# Notebook: a two-helix face against an anti-sigma factor antagonist

A phenylalanine beside a pair of adjacent serines marks the site on this target, an anti-sigma factor antagonist from Pseudomonadota; the sequence may be one domain of it. The binder is a 76-residue miniprotein that lays two helices across the site. Structures and binding outcomes here are all computed, not measured at the bench.

Target: MAMQINTSTAGDKAIIRLAGRFDFNDHRTFKMNYEPLLLLATVKTLEIDMEGIEYLDSSALGMMMLLRERSQAVGKTVVLSKPSSTVAQVLDIANFSKLFTITK

Starting binder: MKKKKKKKKKKERKKLEKILKEKQEGFLLKEKAFVDALNNENPDDIKEARRELDENFEEVIKLRKEIKKAEDDDDD

The phenylalanine is target F24, and the serines are S58 and S59. Around them lie nonpolar target residues (L61, M65, L66, I93, A94) and charged or polar ones (H27, E69, D92, N95). In the starting model, binder helix 1 reaches the site through Q24, F27, E31, F34, V35 and L38, and helix 2 through I46, R50, L53, D54, F57, V60 and R64. The starting binder is the first working design. Each trial changes the current working design, and its result is compared with that design.

Trial 1. The mutations are F27W on helix 1 and F57I on helix 2. F27 lies against target S58, L61 and A94; F57 covers S58, V90 and I93. Looked at F27W with F57I today. Predicted call: reduces binding. The working design stays. The model settles on no reliable placement for either new side chain, so there are no new contacts to read. One possible reason is that tryptophan is bulkier than the space F27 fills, while isoleucine gives up an aromatic ring; the pair cannot separate the two.

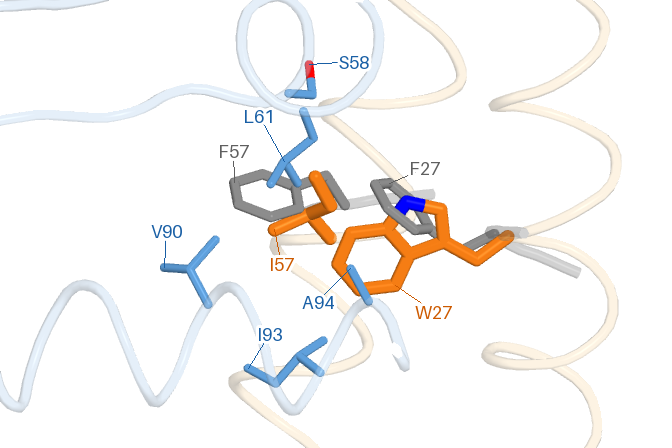
Close-up of F27W and F57I near target S58, L61, V90, I93 and A94, with the old side chains gray, the new ones orange and the target's residues blue. The close-ups each come from a single predicted structure, whose polar contacts are dashed; the text goes by what most predictions agree on, which may be fewer bonds.

Trial 2. The mutations are F34Y on helix 1 and E41R in the loop between the helices. F34 sits over target F24, S59 and G62, while E41 only grazes K31. Mutant: F34Y, E41R; predicted classification: affinity-reducing. The working design stays. The new side chains have no dependable placement. Tyrosine adds a polar hydroxyl to a ring in a mostly nonpolar spot, and arginine puts positive charge near the target's lysine; either could contribute.

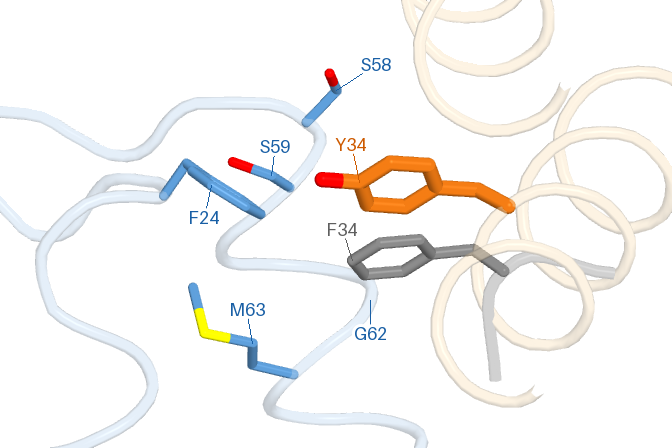
Close-up of F34Y with target F24, S58, S59, G62 and M63.

Trial 3. The mutations are L28E and L38S, both on helix 1. L28 is only marginally in touch with target A94 and L99, whereas L38 rests on H27 and L66. Once L28E and L38S are made, the binder is predicted to grip the target more loosely than the working design does. The working design stays. The new contacts cannot be read with confidence. Both mutations replace a greasy side chain with a polar one, which probably costs nonpolar contact.

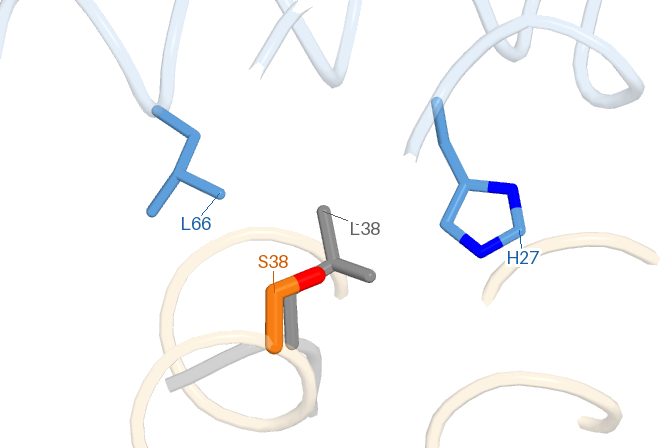
Close-up of L38S with target H27 and L66.

Trial 4. The mutations are F34L on helix 1 and I61V on helix 2. F34 covers target F24, S59 and G62; I61 just reaches I93. The F34L, I61V mutant should, by prediction, bind the target more avidly than the working design. It becomes the new working design. L34 now lies against F24 and H27, and V61 rests on I93. The whole pose shifts: Q24 gains hydrogen bonds to N95 and to the backbone of A94, while F27 leaves A94 and E31 leaves M65. With so much moving at once, the contacts do not say which mutation helps.

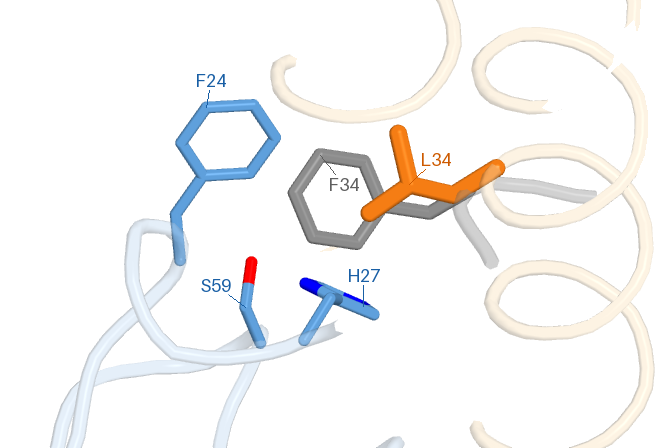
Close-up of F34L with target F24, H27 and S59, the old binder laid onto the new pose.

Trial 5. The mutations are F27W on helix 1 and R50W on helix 2. In the shifted pose F27 touches target L61, and R50 lies along F24. Binding with F27W and R50W worsens by a wide margin in the prediction. The working design stays. Neither tryptophan is placed reliably. Two large rings may simply be too bulky here, but the model does not show where they would go.

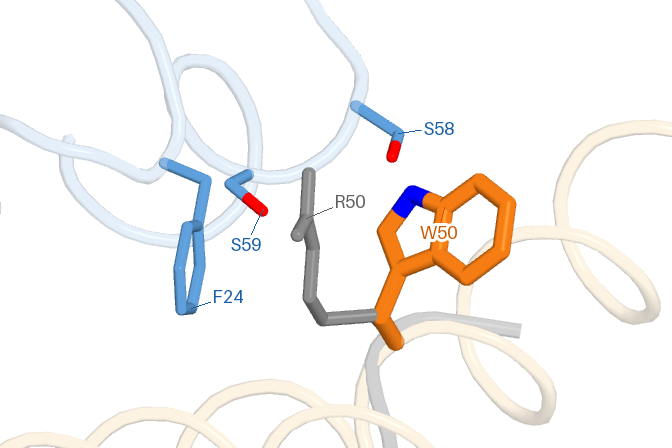
Close-up of R50W with target F24, S58 and S59, the variant laid onto the earlier design's pose.

Trial 6. The mutations are E31D on helix 1 and V60I on helix 2. E31 hydrogen-bonds to target H27 and also lies against H27, G62, M63 and L66; V60 touches A94. The E31D, V60I variant binds the target much worse, probably, according to the model. The working design stays. No trustworthy contacts replace the old ones. Aspartate keeps the charge but is shorter, so it may not reach what glutamate reached; the part played by V60I is unknown.

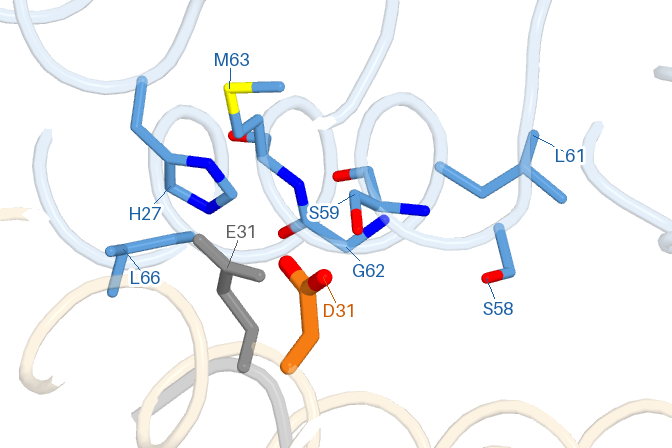
Close-up of E31D with target H27, S58, S59, L61, G62, M63 and L66, the variant laid onto the earlier design's pose.

Trial 7. The mutations are L34F on helix 1, which restores the starting residue, and R50W on helix 2. L34 lies against target F24 and H27; R50 lies on F24. Looked at L34F with R50W today. Predicted call: reduces binding. The working design stays. F34 returns to F24, S59 and G62, and W50 covers F24 and S59 with a hydrogen bond to S58. The pose shifts too, and Q24 loses its hydrogen bonds to N95 and the A94 backbone. That loss may outweigh the new contacts, though the model does not prove it.

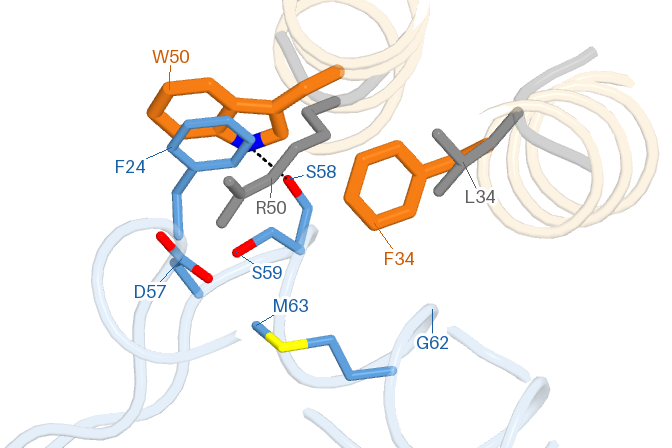
Close-up of L34F and R50W with target F24, D57, S58, S59, G62 and M63, the old binder laid onto the new pose.

Trial 8. The mutations are L34F on helix 1 and V60A on helix 2. L34 touches target F24 and H27, and V60 touches A94. Mutant: L34F, V60A; predicted classification: affinity-reducing. The working design stays. F34 covers F24 and S59, while A60 is left with only a faint contact to I93. Alanine's smaller side chain offers less nonpolar surface, a likely part of the loss, although the pose shifts as well.

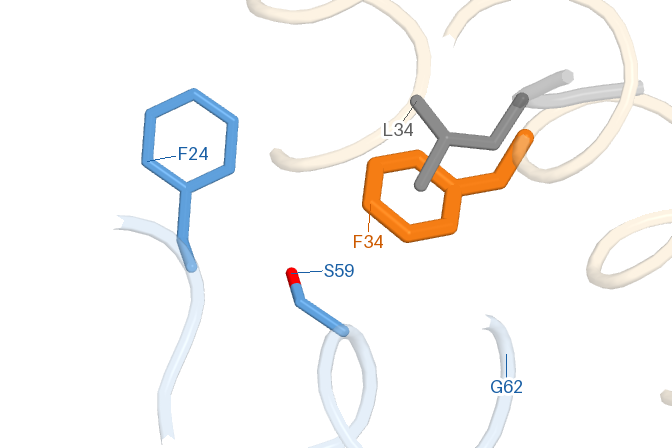
Close-up of L34F with target F24, S59 and G62, the old binder laid onto the new pose.

Trial 9. The mutations are L34F on helix 1 and R64Y on helix 2. L34 touches target F24 and H27. R64 forms a salt bridge with D92, hydrogen-bonds to N95 and to the backbone of D92, and lies against I93 and N95. Once L34F and R64Y are made, the binder is predicted to grip the target far more tightly than the working design does. It becomes the new working design. F34 covers F24, S59 and G62; Y64 spreads over Q89, D92 and I93 and keeps a hydrogen bond to D92. A tyrosine can pair aromatic surface with a polar group, which seems to suit this mixed patch. L34F did not help in its two earlier pairings, but the credit still cannot be split.

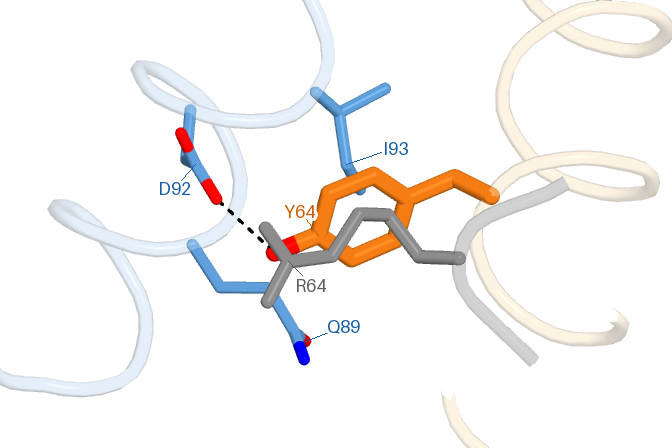
Close-up of R64Y with target Q89, D92 and I93, the old binder laid onto the new pose.

Trial 10. The mutations are F27G and K32R, both on helix 1. F27 lies against target S58, L61 and A94; K32 makes slight contact with M65. The F27G, K32R mutant should, by prediction, bind the target far less avidly than the working design. The working design stays. G27 touches nothing steadily. R32 gains a salt bridge with E69, while N39 loses its hydrogen bond to that residue. Glycine has no side chain to fill the place of the ring, and the new salt bridge evidently does not make up the difference.

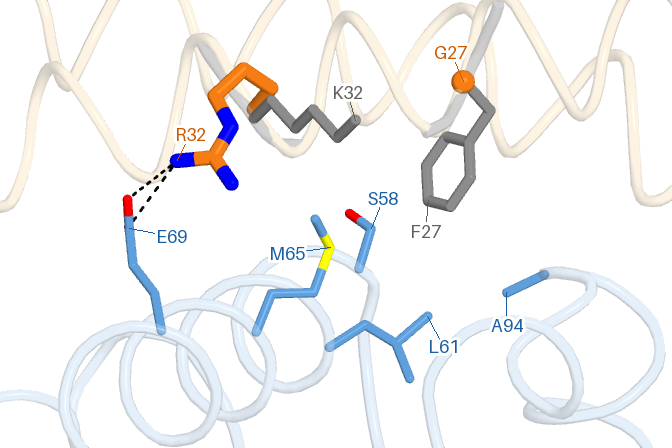
Close-up of F27G and K32R with target S58, L61, M65, E69 and A94.

Trial 11. The mutations are Q24S and V35T, both on helix 1. Q24 hydrogen-bonds to the backbone of target D92 and I93 and rests on N95; V35 lies against G62, M65 and L66. Binding with Q24S and V35T worsens greatly in the prediction. The working design stays. Neither new residue has a reliable placement. Serine is shorter than glutamine, and threonine is more polar than valine, so reach and nonpolar contact may both suffer.

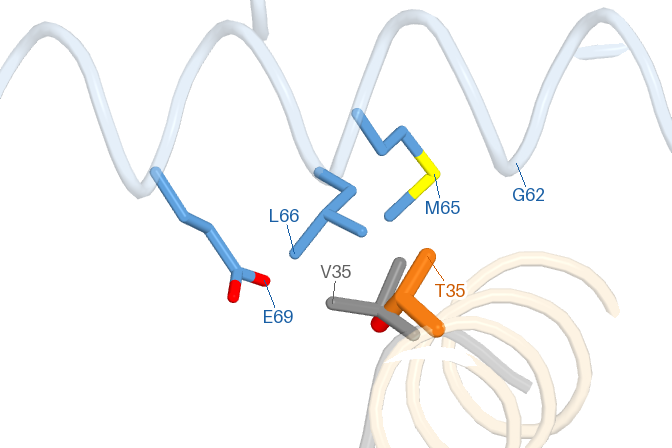
Close-up of V35T with target G62, M65, L66 and E69.

Trial 12. The mutations are Q24I on helix 1 and R50Y on helix 2. Q24 holds the backbone of target D92 and I93 and rests on N95; R50 lies on F24 and hydrogen-bonds to S59. The Q24I, R50Y variant binds the target worse, probably, in this model. The working design stays. I24 only brushes I93, and Y50 still covers F24 and S59 but without the hydrogen bond. Isoleucine's side chain cannot hydrogen-bond, which probably matters at position 24.

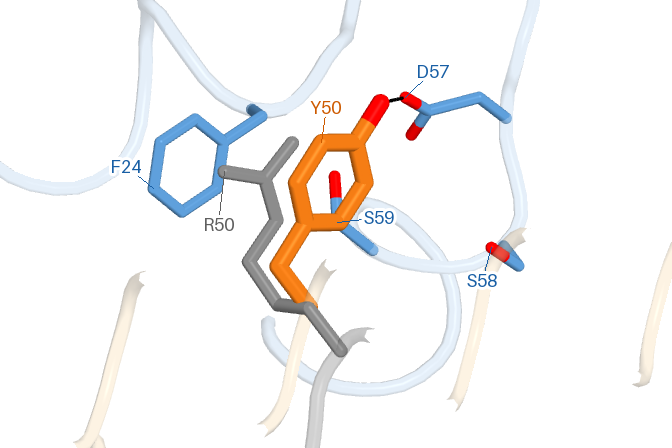
Close-up of R50Y with target F24, D57, S58 and S59.

Trial 13. The mutations are E31K on helix 1 and Y64N on helix 2. E31 lies against target L61 and M65 and hydrogen-bonds to the backbone of G62; Y64 covers Q89, D92 and I93 and hydrogen-bonds to D92. Looked at E31K with Y64N today. Predicted call: reduces binding, and by a lot. The working design stays. K31 moves to M65, F96 and the backbone of A94, while N64 keeps only I93. Asparagine lacks the aromatic ring, a likely share of the loss.

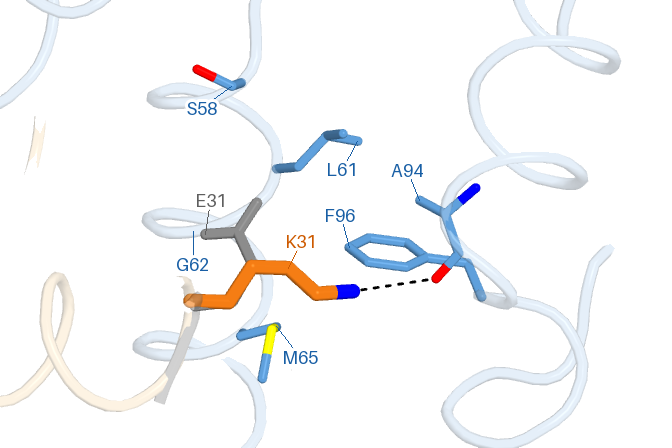
Close-up of E31K with target S58, L61, G62, M65, A94 and F96.

Trial 14. The mutations are E31A on helix 1 and V61A on helix 2. E31 touches target L61 and M65 and hydrogen-bonds to the backbone of G62; V61 rests on I93. Mutant: E31A, V61A; predicted classification: affinity-enhancing. It becomes the new working design. A31 keeps M65, A61 keeps I93, and F57 gains V90, but F27 loses S58 and V35 loses G62. Removing a charge from a largely nonpolar patch may help, yet the contacts alone do not explain the gain.

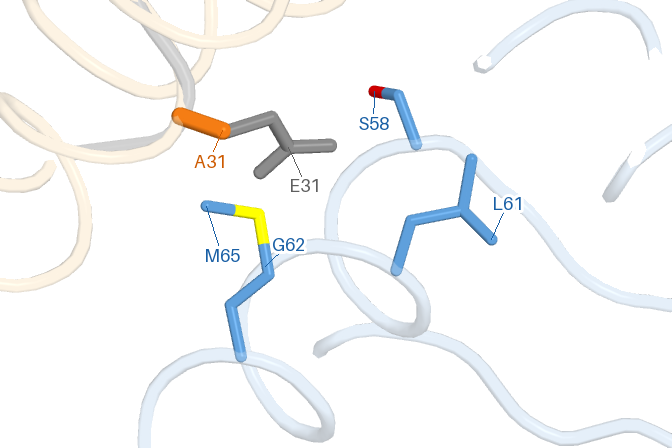
Close-up of E31A with target S58, L61, G62 and M65.

Trial 15. The mutations are F34M on helix 1 and F57K on helix 2. F34 covers target F24, S59 and G62; F57 lies against S58, L61, V90 and I93. Once F34M and F57K are made, the binder is predicted to grip the target far more loosely than the working design does. The working design stays. Neither replacement is placed with confidence. A charged lysine is a poor substitute for a ring among L61, V90 and I93, which is the likelier source of trouble.

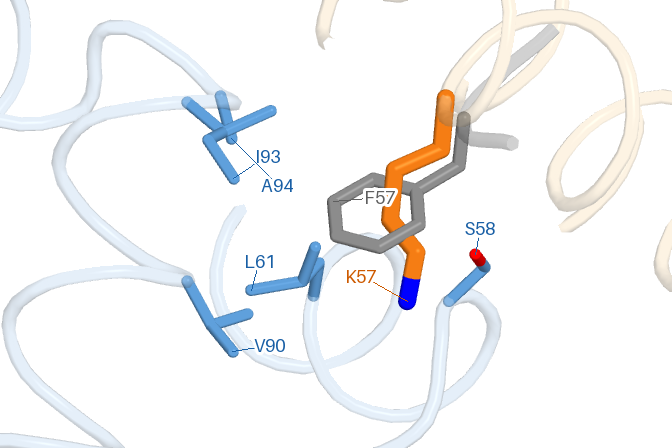
Close-up of F57K with target S58, L61, V90, I93 and A94.

Trial 16. The mutations are K2N in the loop at the start of the chain and K15M in the early part of helix 1. Neither lysine has a steady contact with the target. The K2N, K15M mutant should, by prediction, bind the target just as the working design does. The working design stays. N2 and M15 make no steady contact either, so the result fits positions away from the interface.

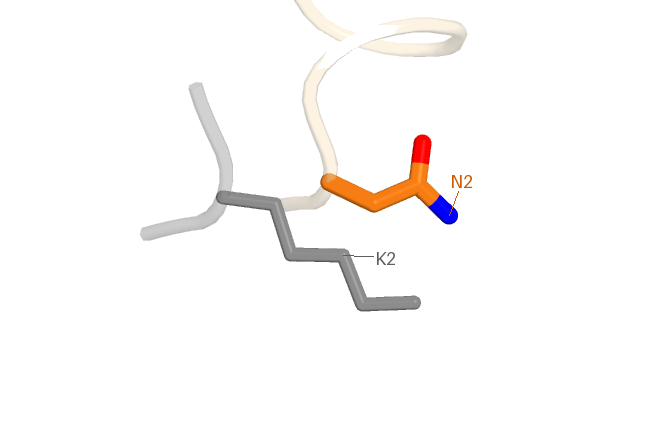
Close-up of K2N, with no target residue close enough to be drawn.

Trial 17. The mutations are A31K on helix 1 and R50A on helix 2. A31 touches target M65; R50 lies on F24 and hydrogen-bonds to S59. Binding with A31K and R50A worsens greatly in the prediction. The working design stays. K31 still touches M65 and A50 still meets F24, but the S59 hydrogen bond is gone, as are K32's salt bridge with E69 and F34's contact with F24. Alanine cannot replace arginine's polar reach, a probable part of the loss.

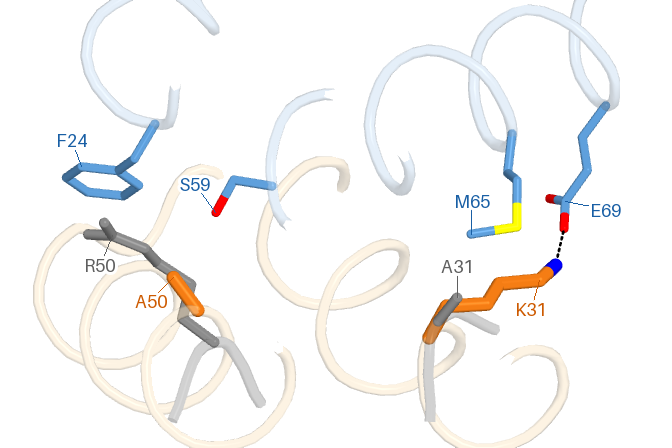
Close-up of R50A and A31K with target F24, S59, M65 and E69.

Trial 18. The mutations are F34R and N39H, both on helix 1. F34 covers target F24, S59 and G62; N39 hydrogen-bonds to E69 and R70. The F34R, N39H variant binds the target much worse, probably, in the model. The working design stays. Neither new residue holds a steady contact, and Q24 also loses its hydrogen bond to the D92 backbone. Swapping a nonpolar ring for a charged chain likely empties the spot over F24.

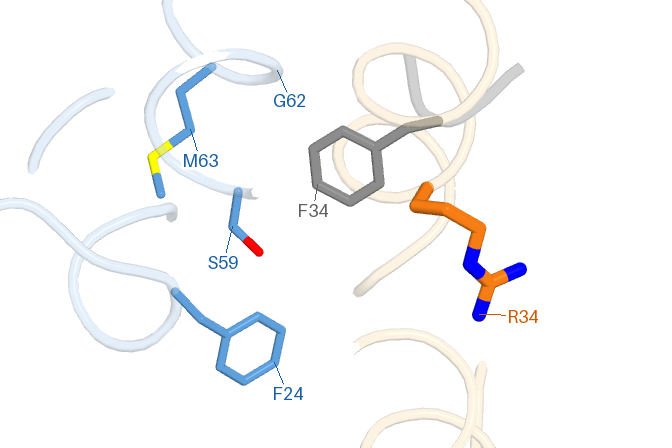
Close-up of F34R with target F24, S59, G62 and M63.

Trial 19. The mutations are Q24G and L28M, both on helix 1. Q24 hydrogen-bonds to the backbone of target D92 and I93 and rests on N95; L28 touches M65. Looked at Q24G with L28M today. Predicted call: reduces binding. The working design stays. M28 reaches M65, F96 and L99, but G24 touches nothing steadily. Glycine has no side chain to make the old hydrogen bonds, and the wider reach of M28 does not offset the overall loss.

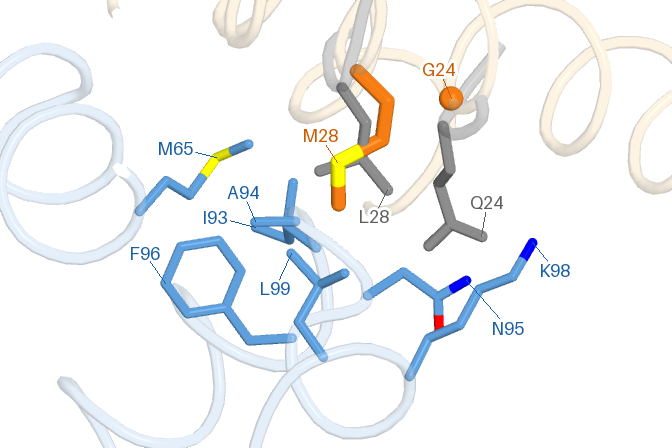
Close-up of L28M and Q24G with target M65, I93, A94, N95, F96, K98 and L99.

The best design overall is the one from trial 14. It differs from the starting binder by E31A, I61V then V61A, and R64Y; position 34 is phenylalanine again. Its predicted binding is far better than the start's.

Final binder: MKKKKKKKKKKERKKLEKILKEKQEGFLLKAKAFVDALNNENPDDIKEARRELDENFEEVAKLYKEIKKAEDDDDD

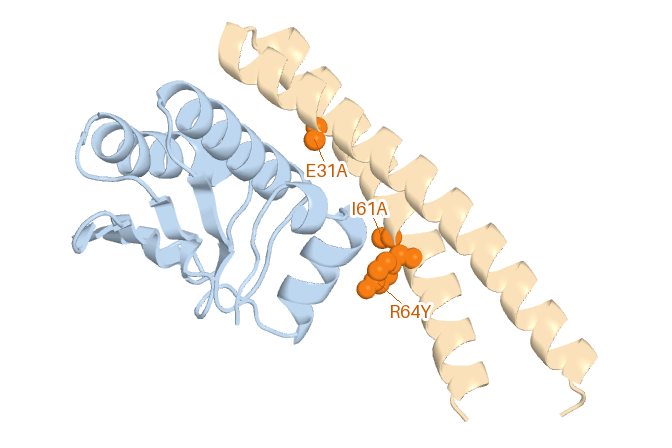
The whole final complex, target pale blue and binder pale orange, with the side chains that differ from the start as orange spheres.

What this target wants, as far as the predictions favor anything, is a nonpolar helix 1 face with polar contacts at chosen points. Position 27 favors phenylalanine against L61 and A94; variants with tryptophan or glycine there all lose. Position 34, over F24, favors a nonpolar side chain: phenylalanine is in the best design, leucine appears in one improvement, and variants with tyrosine, methionine or arginine lose. V35 and L38 add nonpolar contact with M65, L66 and H27, and their more polar replacements appear only in losing pairs. Position 24 favors glutamine, whose side chain can hold the backbone of D92 and I93.

On helix 2, the predictions favor arginine at 50, touching both F24 and S59, and phenylalanine at 57, among S58, L61, V90 and I93. Position 64 favors tyrosine, which joins ring contact to a hydrogen bond with D92. Small residues are tolerated at 31 and 61, where alanine arrives in a winning pair; lysine or aspartate at 31 appears only in losing ones. Avoid charge at 34 and 57, and avoid trimming 24 or 27 to glycine. Nearly every mutation was tried with a partner that could also matter, so these are leanings to test one at a time.